The target is a plasmid stabilization protein from Mycobacteriaceae: MALAFHPEAAQRWTSLCSSTQPYERAVREAVAAVLRRLDSDPQRHRVGAIQFTTTPTVWAQTVAVDEGADWVIIWTVDNATEIRILRIEPAPSL

The starting antibody Fv, with heavy (HC) and light (LC) chains each numbered sequentially, is: VH: QITLKESGPTLVKPTQTLTLTCTVSGFSLTDYLVNWIRQPPGKALEWLGVILFDGSALYNAAFMSRLTITKDNSKNQVVLTMNNMDPVDTATYYCARLLVSVLYFLIDYWGQGTLVTVSS VL: DIQMTQSPSSLSASVGDRVTITCKASQDIKSQLAWYQQKPGKAPKLLIYDRSKRYTGVPDRFSGSGYGTDFTFTISSLQPEDIATYFCQQIYFLPLTFGQGTKLEIK

This is the structural model for those sequences.
């Protein structure tokens, strides 16, 4: 309800939720934990996140996955406390 | 007003290819996903697949060898093609809007459905 | 794939009765379960999502509970218009999978 997806993020999330690859299933679970936090407590969205002063302002959180590249979730906050997930993508290795 | 409407043949012979067209109104295919679900008479619903924003599709592994889903954003159409139809494929076929949320995949708007009978 | 097993397969009850239907998932799906009502010849209608949240316009006599693999759908006081088949759906992973349904009839 307080959480919305940009189309590209929704597509990535849908793909993660359909994957049979063990690595991507682990990614799905790690990402789900962050999304669950953002959905349940949107006023505290900044906790564990890095802020970028762009236009619009965005926040990012990296999730570690034991056996592969880390991932990043990027969101913005629209009016009041509506969070919009902009991207869910692999973090650069190295 | 959000609507989805399935159109196509209602009778198909075994081995033939089924093609169904879903025409959507009240929302854009660039903003929402559409999936296909079928229901054999008296049986559980079966999820067939979903067309993604970039025009690629995800399929239920049970059907993927004979299933193709495509779309045309400008025509508001999603097309299901299923090869090598068999009498067990007799079902009501639905196109439906898939709302992706943080914790769930909701099917919030359904077409009326079209009964497709596969028989000689 | 996540299998959904629903019981009972059919149920007969009187107006005003409390009706309970159960659904089991073959693996942990947290709270990510939906319940649907389907009347003969009609498309399904979403009633409950995320285990216990009522969809817009759904009367409060419909409720859901559970967590993990075991879920319950309840109609607190059965009404004549509630004659339908009810089924669960896991909303956790693709492919989406559905219970076999419970046909509800009124005595």
């Amino acid at each position: 309800m307080a959480l919305a997806f940009h189309p590209e993020a929704a597509q990535r999330w849908t793909s993660l939720c359909s994957s049979t690859q063990p690595y991507e299933r682990a990614v799905r679970e790690a990402v789900a934990a962050v999304l669950r936090r953002l959905d349940s407590d949107p006023q505290r969205h900044r906790v564990g996140a890095i802020q970028f002063t762009t236009t619009p302002t965005v926040w990012a959180q990296t999730v570690a996955v034991d056996e592969g590249a880390d991932w990043v979730i990027i969101w913005t906050v629209d009016n009041a406390t509506e969070i919009r997930i902009l991207r869910i993508e692999p973090a650069p290795s190295l | 007003q959000i609507t989805l409407k399935e159109s196509g043949p209602t009778l198909v012979k075994p081995t033939q290819t089924l093609t169904l067209t879903c025409t959507v109104s009240g929302f854009s295919l660039t903003d929402y996903l559409v999936n296909w679900i079928r229901q054999p008479p008296g049986k559980a619903l079966e999820w067939l697949g979903v067309i993604l924003f970039d025009g690629s599709a995800l399929y239920n592994a049970a059907f993927m060898s004979r299933l193709t889903i495509t779309k045309d954003n400008s025509k508001n159409q999603v097309v299901l093609t299923m090869n090598n139809m068999d009498p067990v494929d007799t079902a009501t076929y639905y196109c439906a809007r898939l709302l992706v949320s943080v914790l769930y995949f909701l099917i919030d708007y359904w077409g009326q459905g079209t009964l497709v009978t596969v028989s000689s | 794939d996540i299998q959904m097993t629903q019981s009972p397969s059919s149920l007969s009850a009187s107006v005003g009765d409390r009706v309970t239907i159960t659904c089991k998932a073959s693996q942990d799906i947290k709270s990510q379960l939906a319940w649907y009502q389907q009347k003969p010849g009609k498309a399904p209608k979403l009633l409950i999502y995320d285990r216990s949240k009522r969809y817009t316009g759904v009367p409060d006599r419909f409720s859901g509970s559970g967590y993990g693999t075991d879920f319950t759908f309840t109609i607190s006081s059965l009404q004549p218009e509630d004659i339908a088949t009810y089924f669960c759906q896991q909303i956790y992973f693709l492919p989406l999978t559905f219970g076999q349904g419970t046909k509800l009839e009124i005595k």

All structures and binding effects here are computed predictions, not experimental measurements.

## Variant 1: HC 53

With HC Phe53→Tyr, the binder is predicted to bind about as strongly as the starting design, which stays the parent. Tyrosine keeps the contact with target Pro7 and the backbone hydrogen bond to Gln11, and adds packing against Ala10 and Gln11. HC Leu52 loses target Thr14, which may offset the gain.

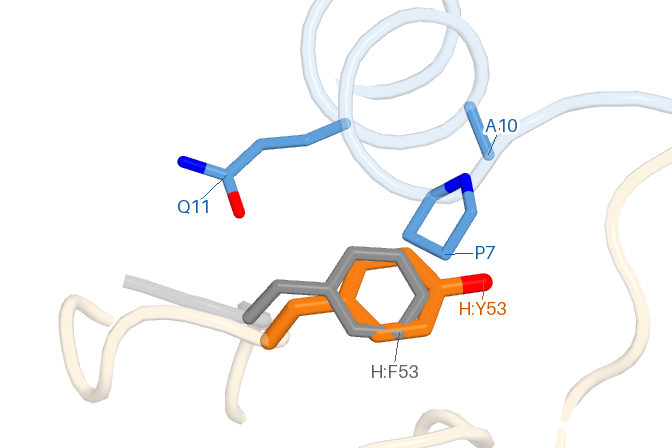
HC Phe53→Tyr, with the old side chain gray, the new one orange, and target Pro7, Ala10 and Gln11 blue. Throughout, dashed lines are the polar contacts of just the one model drawn; the discussion ignores those that don't recur across predictions.

## Variant 2: HC 54 and 103

Once HC Asp54→Met/Leu103→Thr is introduced, the predicted interaction weakens sharply. In the parent, the aspartate hydrogen-bonds to target Gln11 and the leucine lies against target Arg36. Methionine is a poor hydrogen-bond partner and threonine offers less nonpolar surface, so either could be responsible, but the complex cannot be modelled reliably.

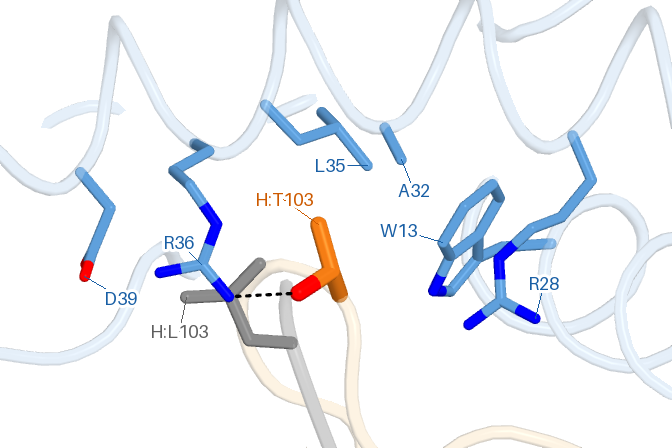
HC Leu103→Thr near target Leu35, Arg36 and Asp39.

## Variant 3: HC 54 and 58

For the binder carrying HC Asp54→Leu/Leu58→Tyr, computed association is strongly disfavored relative to the parent. A polar partner for target Gln11 is again removed, while a larger ring replaces the leucine resting on target Thr14. No dependable structure emerges, and the two effects cannot be separated.

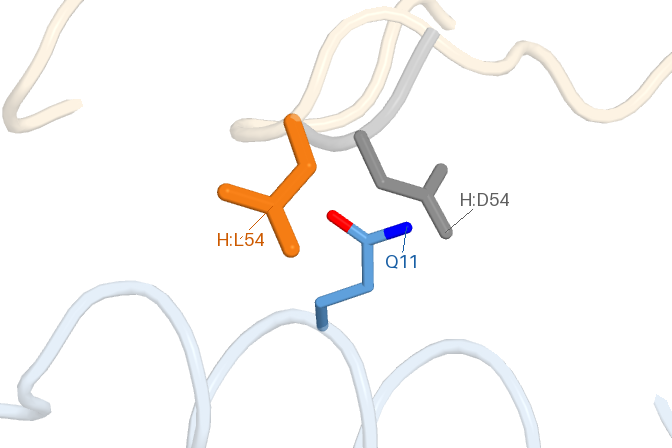
HC Asp54→Leu beside target Gln11.

## Variant 4: HC 102

The HC Val102→Pro variant is expected to bind far more strongly than the parent. Valine contacts target Leu3, Phe5, Leu35 and Asp39. Proline keeps the three hydrophobic partners and trades Asp39 for Ala4, while HC Val100 gains target Phe5.

Proline's ring restricts the backbone, so it may hold CDR-H3 in a shape that fits the target's N-terminal strand. This variant becomes the parent.

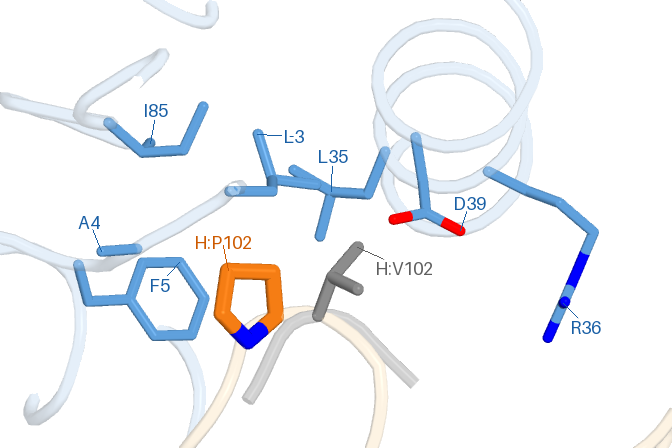
HC Val102→Pro among target Leu3, Ala4, Phe5, Leu35 and Asp39.

## Variant 5: HC 58 and 100

Bearing HC Leu58→Ser/Val100→Trp, the binder is predicted to bind much less strongly. The parent's valine sits against target Phe5 and Ala10, where tryptophan may not fit, and serine could forfeit the leucine's packing on target Thr14. Both ideas are tentative because the binding geometry is uncertain.

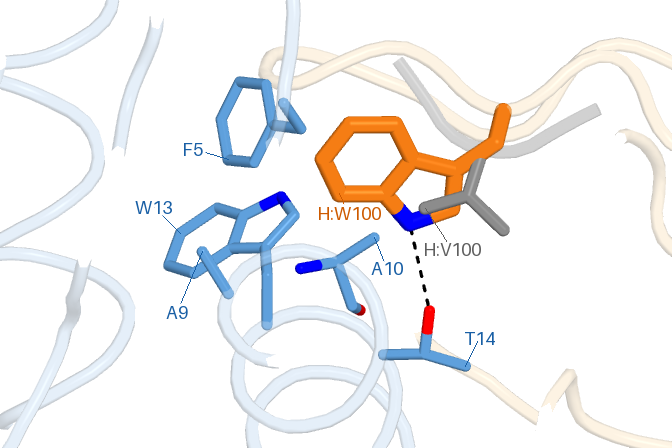
HC Val100→Trp near target Phe5, Ala10 and Trp13.

## Variant 6: HC 100 and 103

With HC Val100→Leu/Leu103→Phe in place, the modelled interaction weakens greatly. In the parent, HC Val100 meets target Phe5 and Ala10, and HC Leu103 meets target Leu35, Arg36 and Asp39. Both replacements are hydrophobic but larger, which suggests crowding, though there is no trustworthy structure to check.

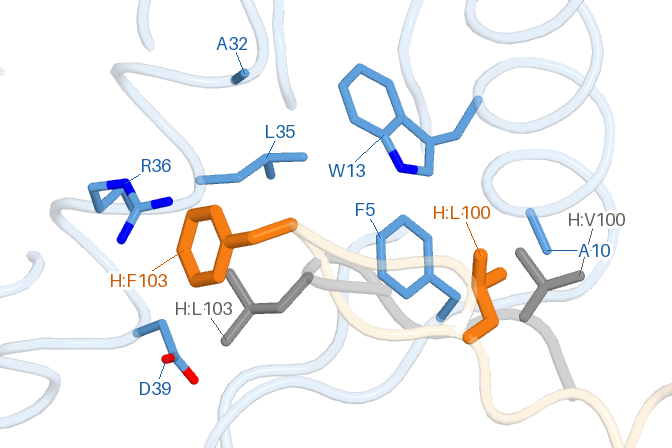
HC Val100→Leu/Leu103→Phe with target Phe5, Ala10, Leu35, Arg36 and Asp39.

## Variant 7: HC 52

For HC Leu52→Trp, predicted association is far less favorable than the parent's. Tryptophan retains leucine's contacts with target Gln11 and Thr14 and adds Ala10. However, HC Phe53 and HC Asp54 lose their backbone hydrogen bonds to Gln11, and the aspartate stops packing there. The bulky indole probably gains its contact by displacing the neighboring CDR-H2 residues.

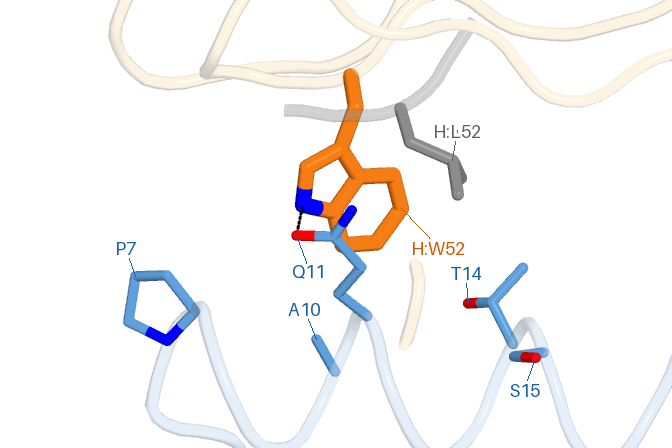
HC Leu52→Trp beside target Ala10, Gln11 and Thr14.

## Variant 8: HC 102

The HC Pro102→Leu variant is expected to bind far more weakly than the parent. Leucine keeps target Leu3 and Leu35, reaches Asp39 and makes a backbone hydrogen bond to Trp13. It gives up Ala4 and Phe5, and HC Val100 also loses Phe5. The fit along the target strand apparently matters more than the added contacts.

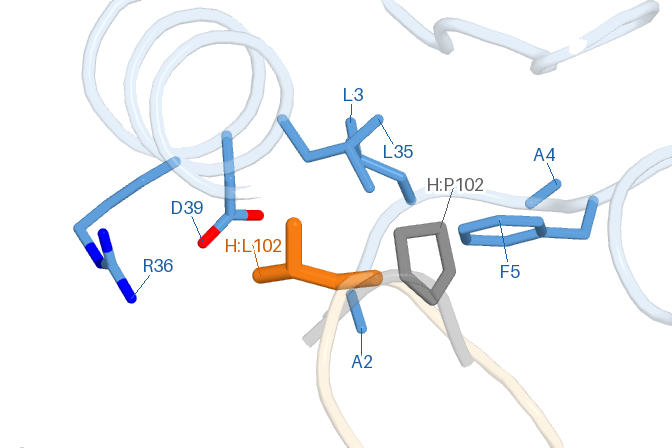
HC Pro102→Leu among target Leu3, Ala4, Phe5, Leu35 and Asp39.

## Variant 9: HC 53

Bearing HC Phe53→Met, the binder is predicted to bind less strongly. Methionine preserves the contact with target Pro7 and the backbone hydrogen bond to Gln11, and HC Leu33 gains target Thr14, so the contacts do not explain the drop. Since tyrosine is tolerated, this position may prefer a rigid aromatic ring.

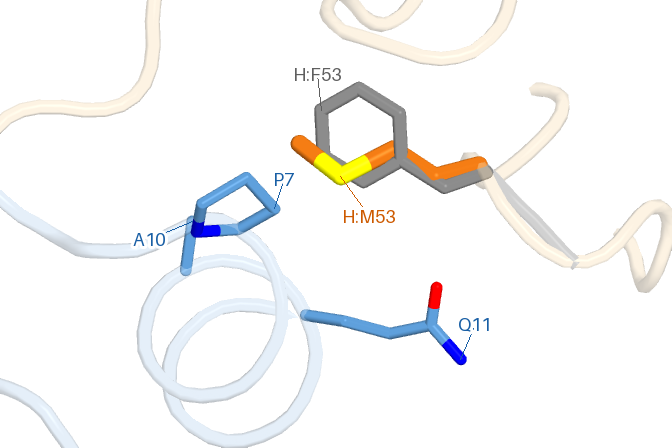
HC Phe53→Met near target Pro7, Ala10 and Gln11.

## Variant 10: HC 101

Once HC Ser101→Gly is introduced, the computed interaction is essentially unaltered, and the parent is kept. Either residue only grazes target Phe5 and Trp13, so the hydroxyl seems dispensable. HC Pro102 gains a backbone hydrogen bond to target Trp13 without evident benefit.

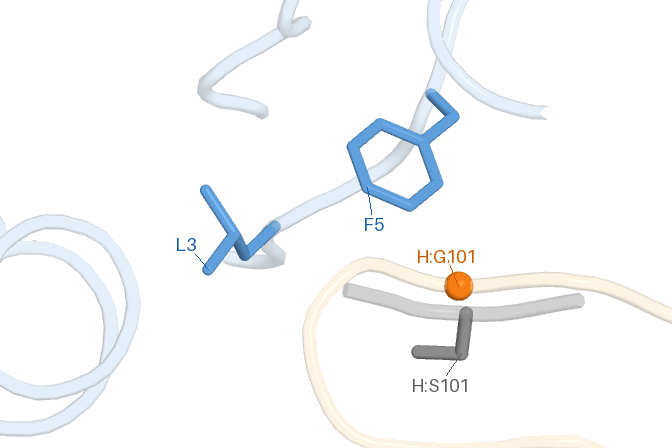
HC Ser101→Gly near target Leu3 and Phe5.

## Variant 11: LC 93 and 94

For the binder carrying LC Phe93→Leu/Leu94→Gly, modelled association is strongly disfavored. LC 93 keeps target Cys17 but loses Arg28. The parent's LC Leu94 packs against target Thr14, Cys17 and Ser18 and shares a backbone hydrogen bond with Cys17, whereas glycine only brushes Cys17 and Ser18. Target Thr14 also exchanges HC Leu52 for HC Leu33. Reduced packing and a looser CDR-L3 are plausible causes, though neither edit is isolated.

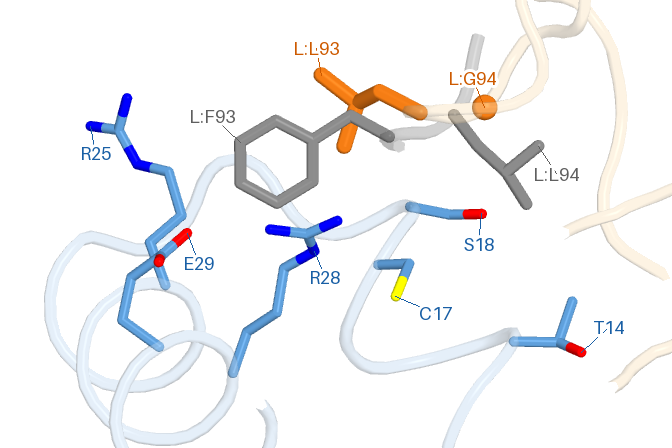
LC Phe93→Leu/Leu94→Gly with target Thr14, Cys17, Ser18 and Arg28.

## Variant 12: HC 102 and 105

The HC Pro102→Leu/Phe105→Val variant is expected to bind much more weakly than the parent, and its placement is unresolved. Valine may fall short of target Thr14 and Cys17, which the phenylalanine covers. But HC Pro102→Leu is already very costly alone, so this says little about HC 105.

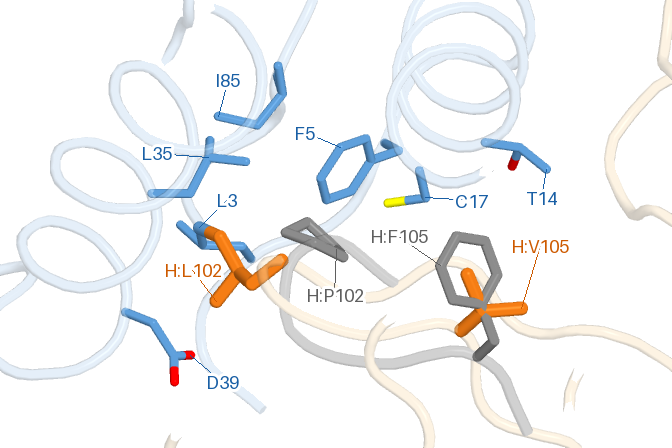
HC Pro102→Leu/Phe105→Val with target Leu3, Phe5, Thr14, Cys17 and Leu35.

## Variant 13: HC 102 and 105

With HC Pro102→Val/Phe105→Trp, the binder is predicted to bind far less strongly, and no reliable complex emerges. Restoring valine undoes the edit that brought in target Ala4, which could suffice to explain the loss. Whether tryptophan also crowds target Thr14 and Cys17 remains open.

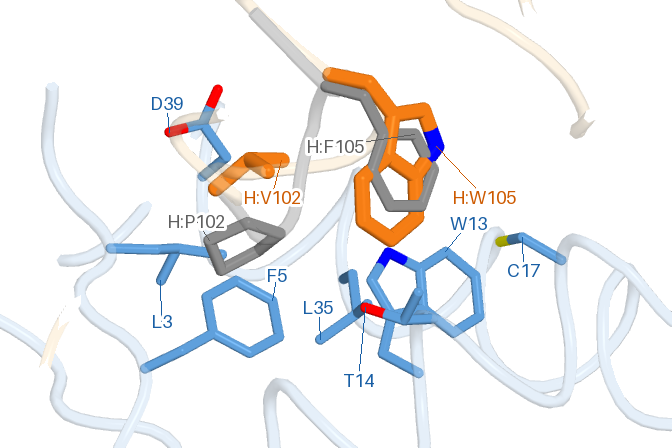
HC Pro102→Val/Phe105→Trp with target Leu3, Phe5, Trp13, Thr14 and Cys17.

## Variant 14: HC 102

Once HC Pro102→Thr is introduced, the predicted interaction weakens sharply. Threonine contacts only target Leu3 and Asp39, losing Ala4, Phe5 and Leu35. Its hydroxyl probably suits this nonpolar patch poorly. Valine and leucine also trail proline by a wide margin, so ring shape or backbone restraint likely matters beyond hydrophobicity.

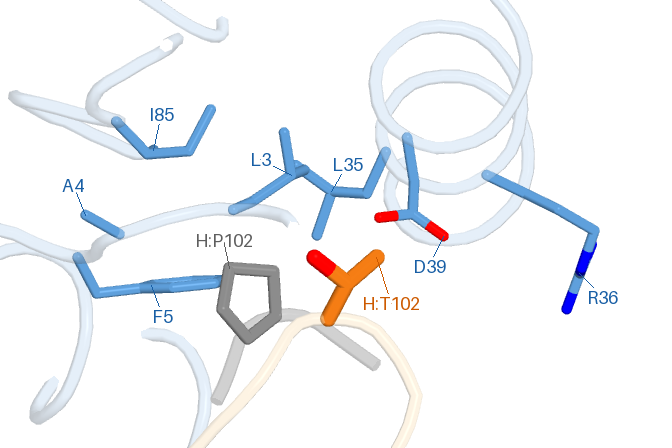
HC Pro102→Thr among target Leu3, Ala4, Phe5, Leu35 and Asp39.

## Variant 15: HC 53 and LC 94

For HC Phe53→Thr/LC Leu94→Glu, computed association is far less favorable than the parent's. Threonine removes the ring lying against target Pro7, and glutamate puts a charge where leucine covers target Thr14, Cys17 and Ser18. Lost packing or a buried charge could each hurt, but the modelled arrangement is too uncertain to tell.

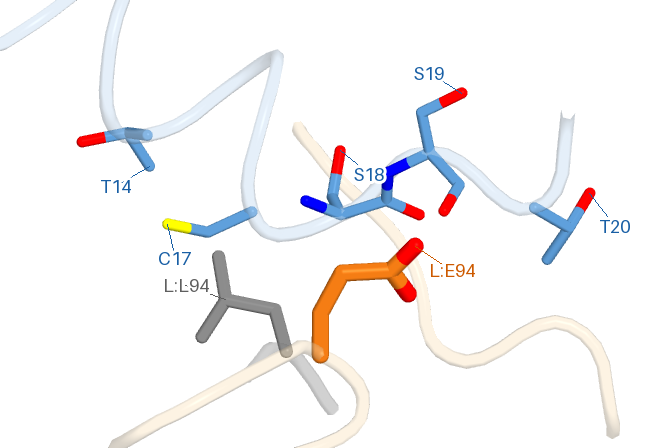
LC Leu94→Glu, laid onto the parent's pose, near target Thr14, Cys17 and Ser18.

## Variant 16: HC 106 and LC 95

The HC Leu106→Arg/LC Pro95→Arg variant is expected to bind more strongly than the parent. Neither original residue touches the target consistently, nor does HC Arg106, but the long LC Arg95 hydrogen-bonds to the backbone of target Ser18. HC Phe53 shifts from target Pro7 to Ala10, and HC Leu52 loses target Gln11 and Thr14.

The new bond may contribute, but neither edit is tested alone. Both carry forward into the new parent.

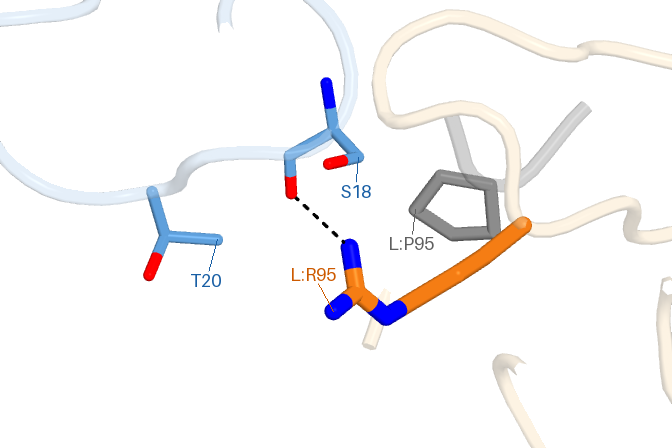
LC Pro95→Arg near target Ser18 and Thr20.

## Variant 17: LC 32

Bearing LC Gln32→Asn, the binder is predicted to bind with about unchanged strength, so the parent stays. Both amides make only glancing contact with target Arg28, which probably explains why shortening the side chain matters little.

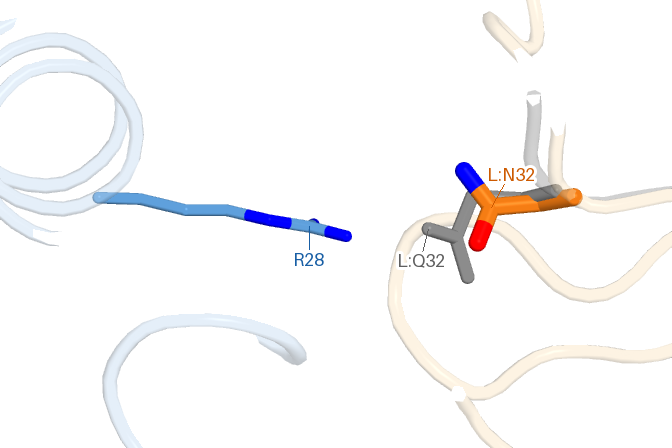
LC Gln32→Asn beside target Arg28.

## What the predictions favor

The best design is variant 16, which carries HC Val102→Pro/HC Leu106→Arg/LC Pro95→Arg. Its interface is confidently modelled, and it is predicted to bind far more strongly than the starting Fv.

Its sequence is: VH: QITLKESGPTLVKPTQTLTLTCTVSGFSLTDYLVNWIRQPPGKALEWLGVILFDGSALYNAAFMSRLTITKDNSKNQVVLTMNNMDPVDTATYYCARLLVSPLYFRIDYWGQGTLVTVSS VL: DIQMTQSPSSLSASVGDRVTITCKASQDIKSQLAWYQQKPGKAPKLLIYDRSKRYTGVPDRFSGSGYGTDFTFTISSLQPEDIATYFCQQIYFLRLTFGQGTKLEIK

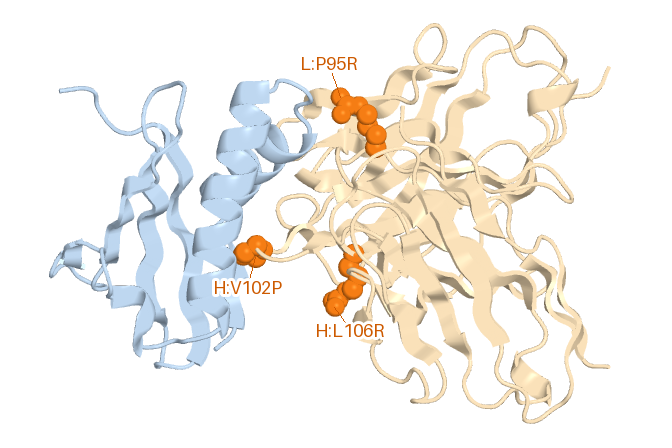
The final complex, with the target pale blue, the binder pale orange, and the side chains that differ from the start as orange spheres.

The clearest predicted preference is for proline at HC 102, against target Leu3, Ala4, Phe5 and Leu35. Around it, the favored design keeps compact HC Val100 on target Phe5, aliphatic HC Leu103 on target Leu3, Leu35, Arg36 and Asp39, and aromatic HC Phe105 on target Cys17. Those three positions change only in paired edits, so their individual needs are less certain. At HC 53, which ends up against target Ala10, Gln11 and Thr14, the predictions favor phenylalanine or tyrosine.

On the light chain, they favor keeping large nonpolar side chains: LC Phe93 finishes against target Ser19, Thr20 and Arg25, and LC Leu94 against target Thr14 and Ser18. LC Tyr92, never varied, hydrogen-bonds to target Arg28 and Glu29. LC Arg95, which reaches the target Ser18 backbone, is favored together with HC Arg106.

The predictions argue against valine, leucine or threonine at HC 102, tryptophan at HC 52 and methionine at HC 53. More tentatively, they discourage enlarging HC 100, making HC 54 hydrophobic, and placing glycine or glutamate at LC 94. An extra contact appears to be a poor trade when it disturbs existing hydrogen bonds or the fit against the target's N-terminal strand.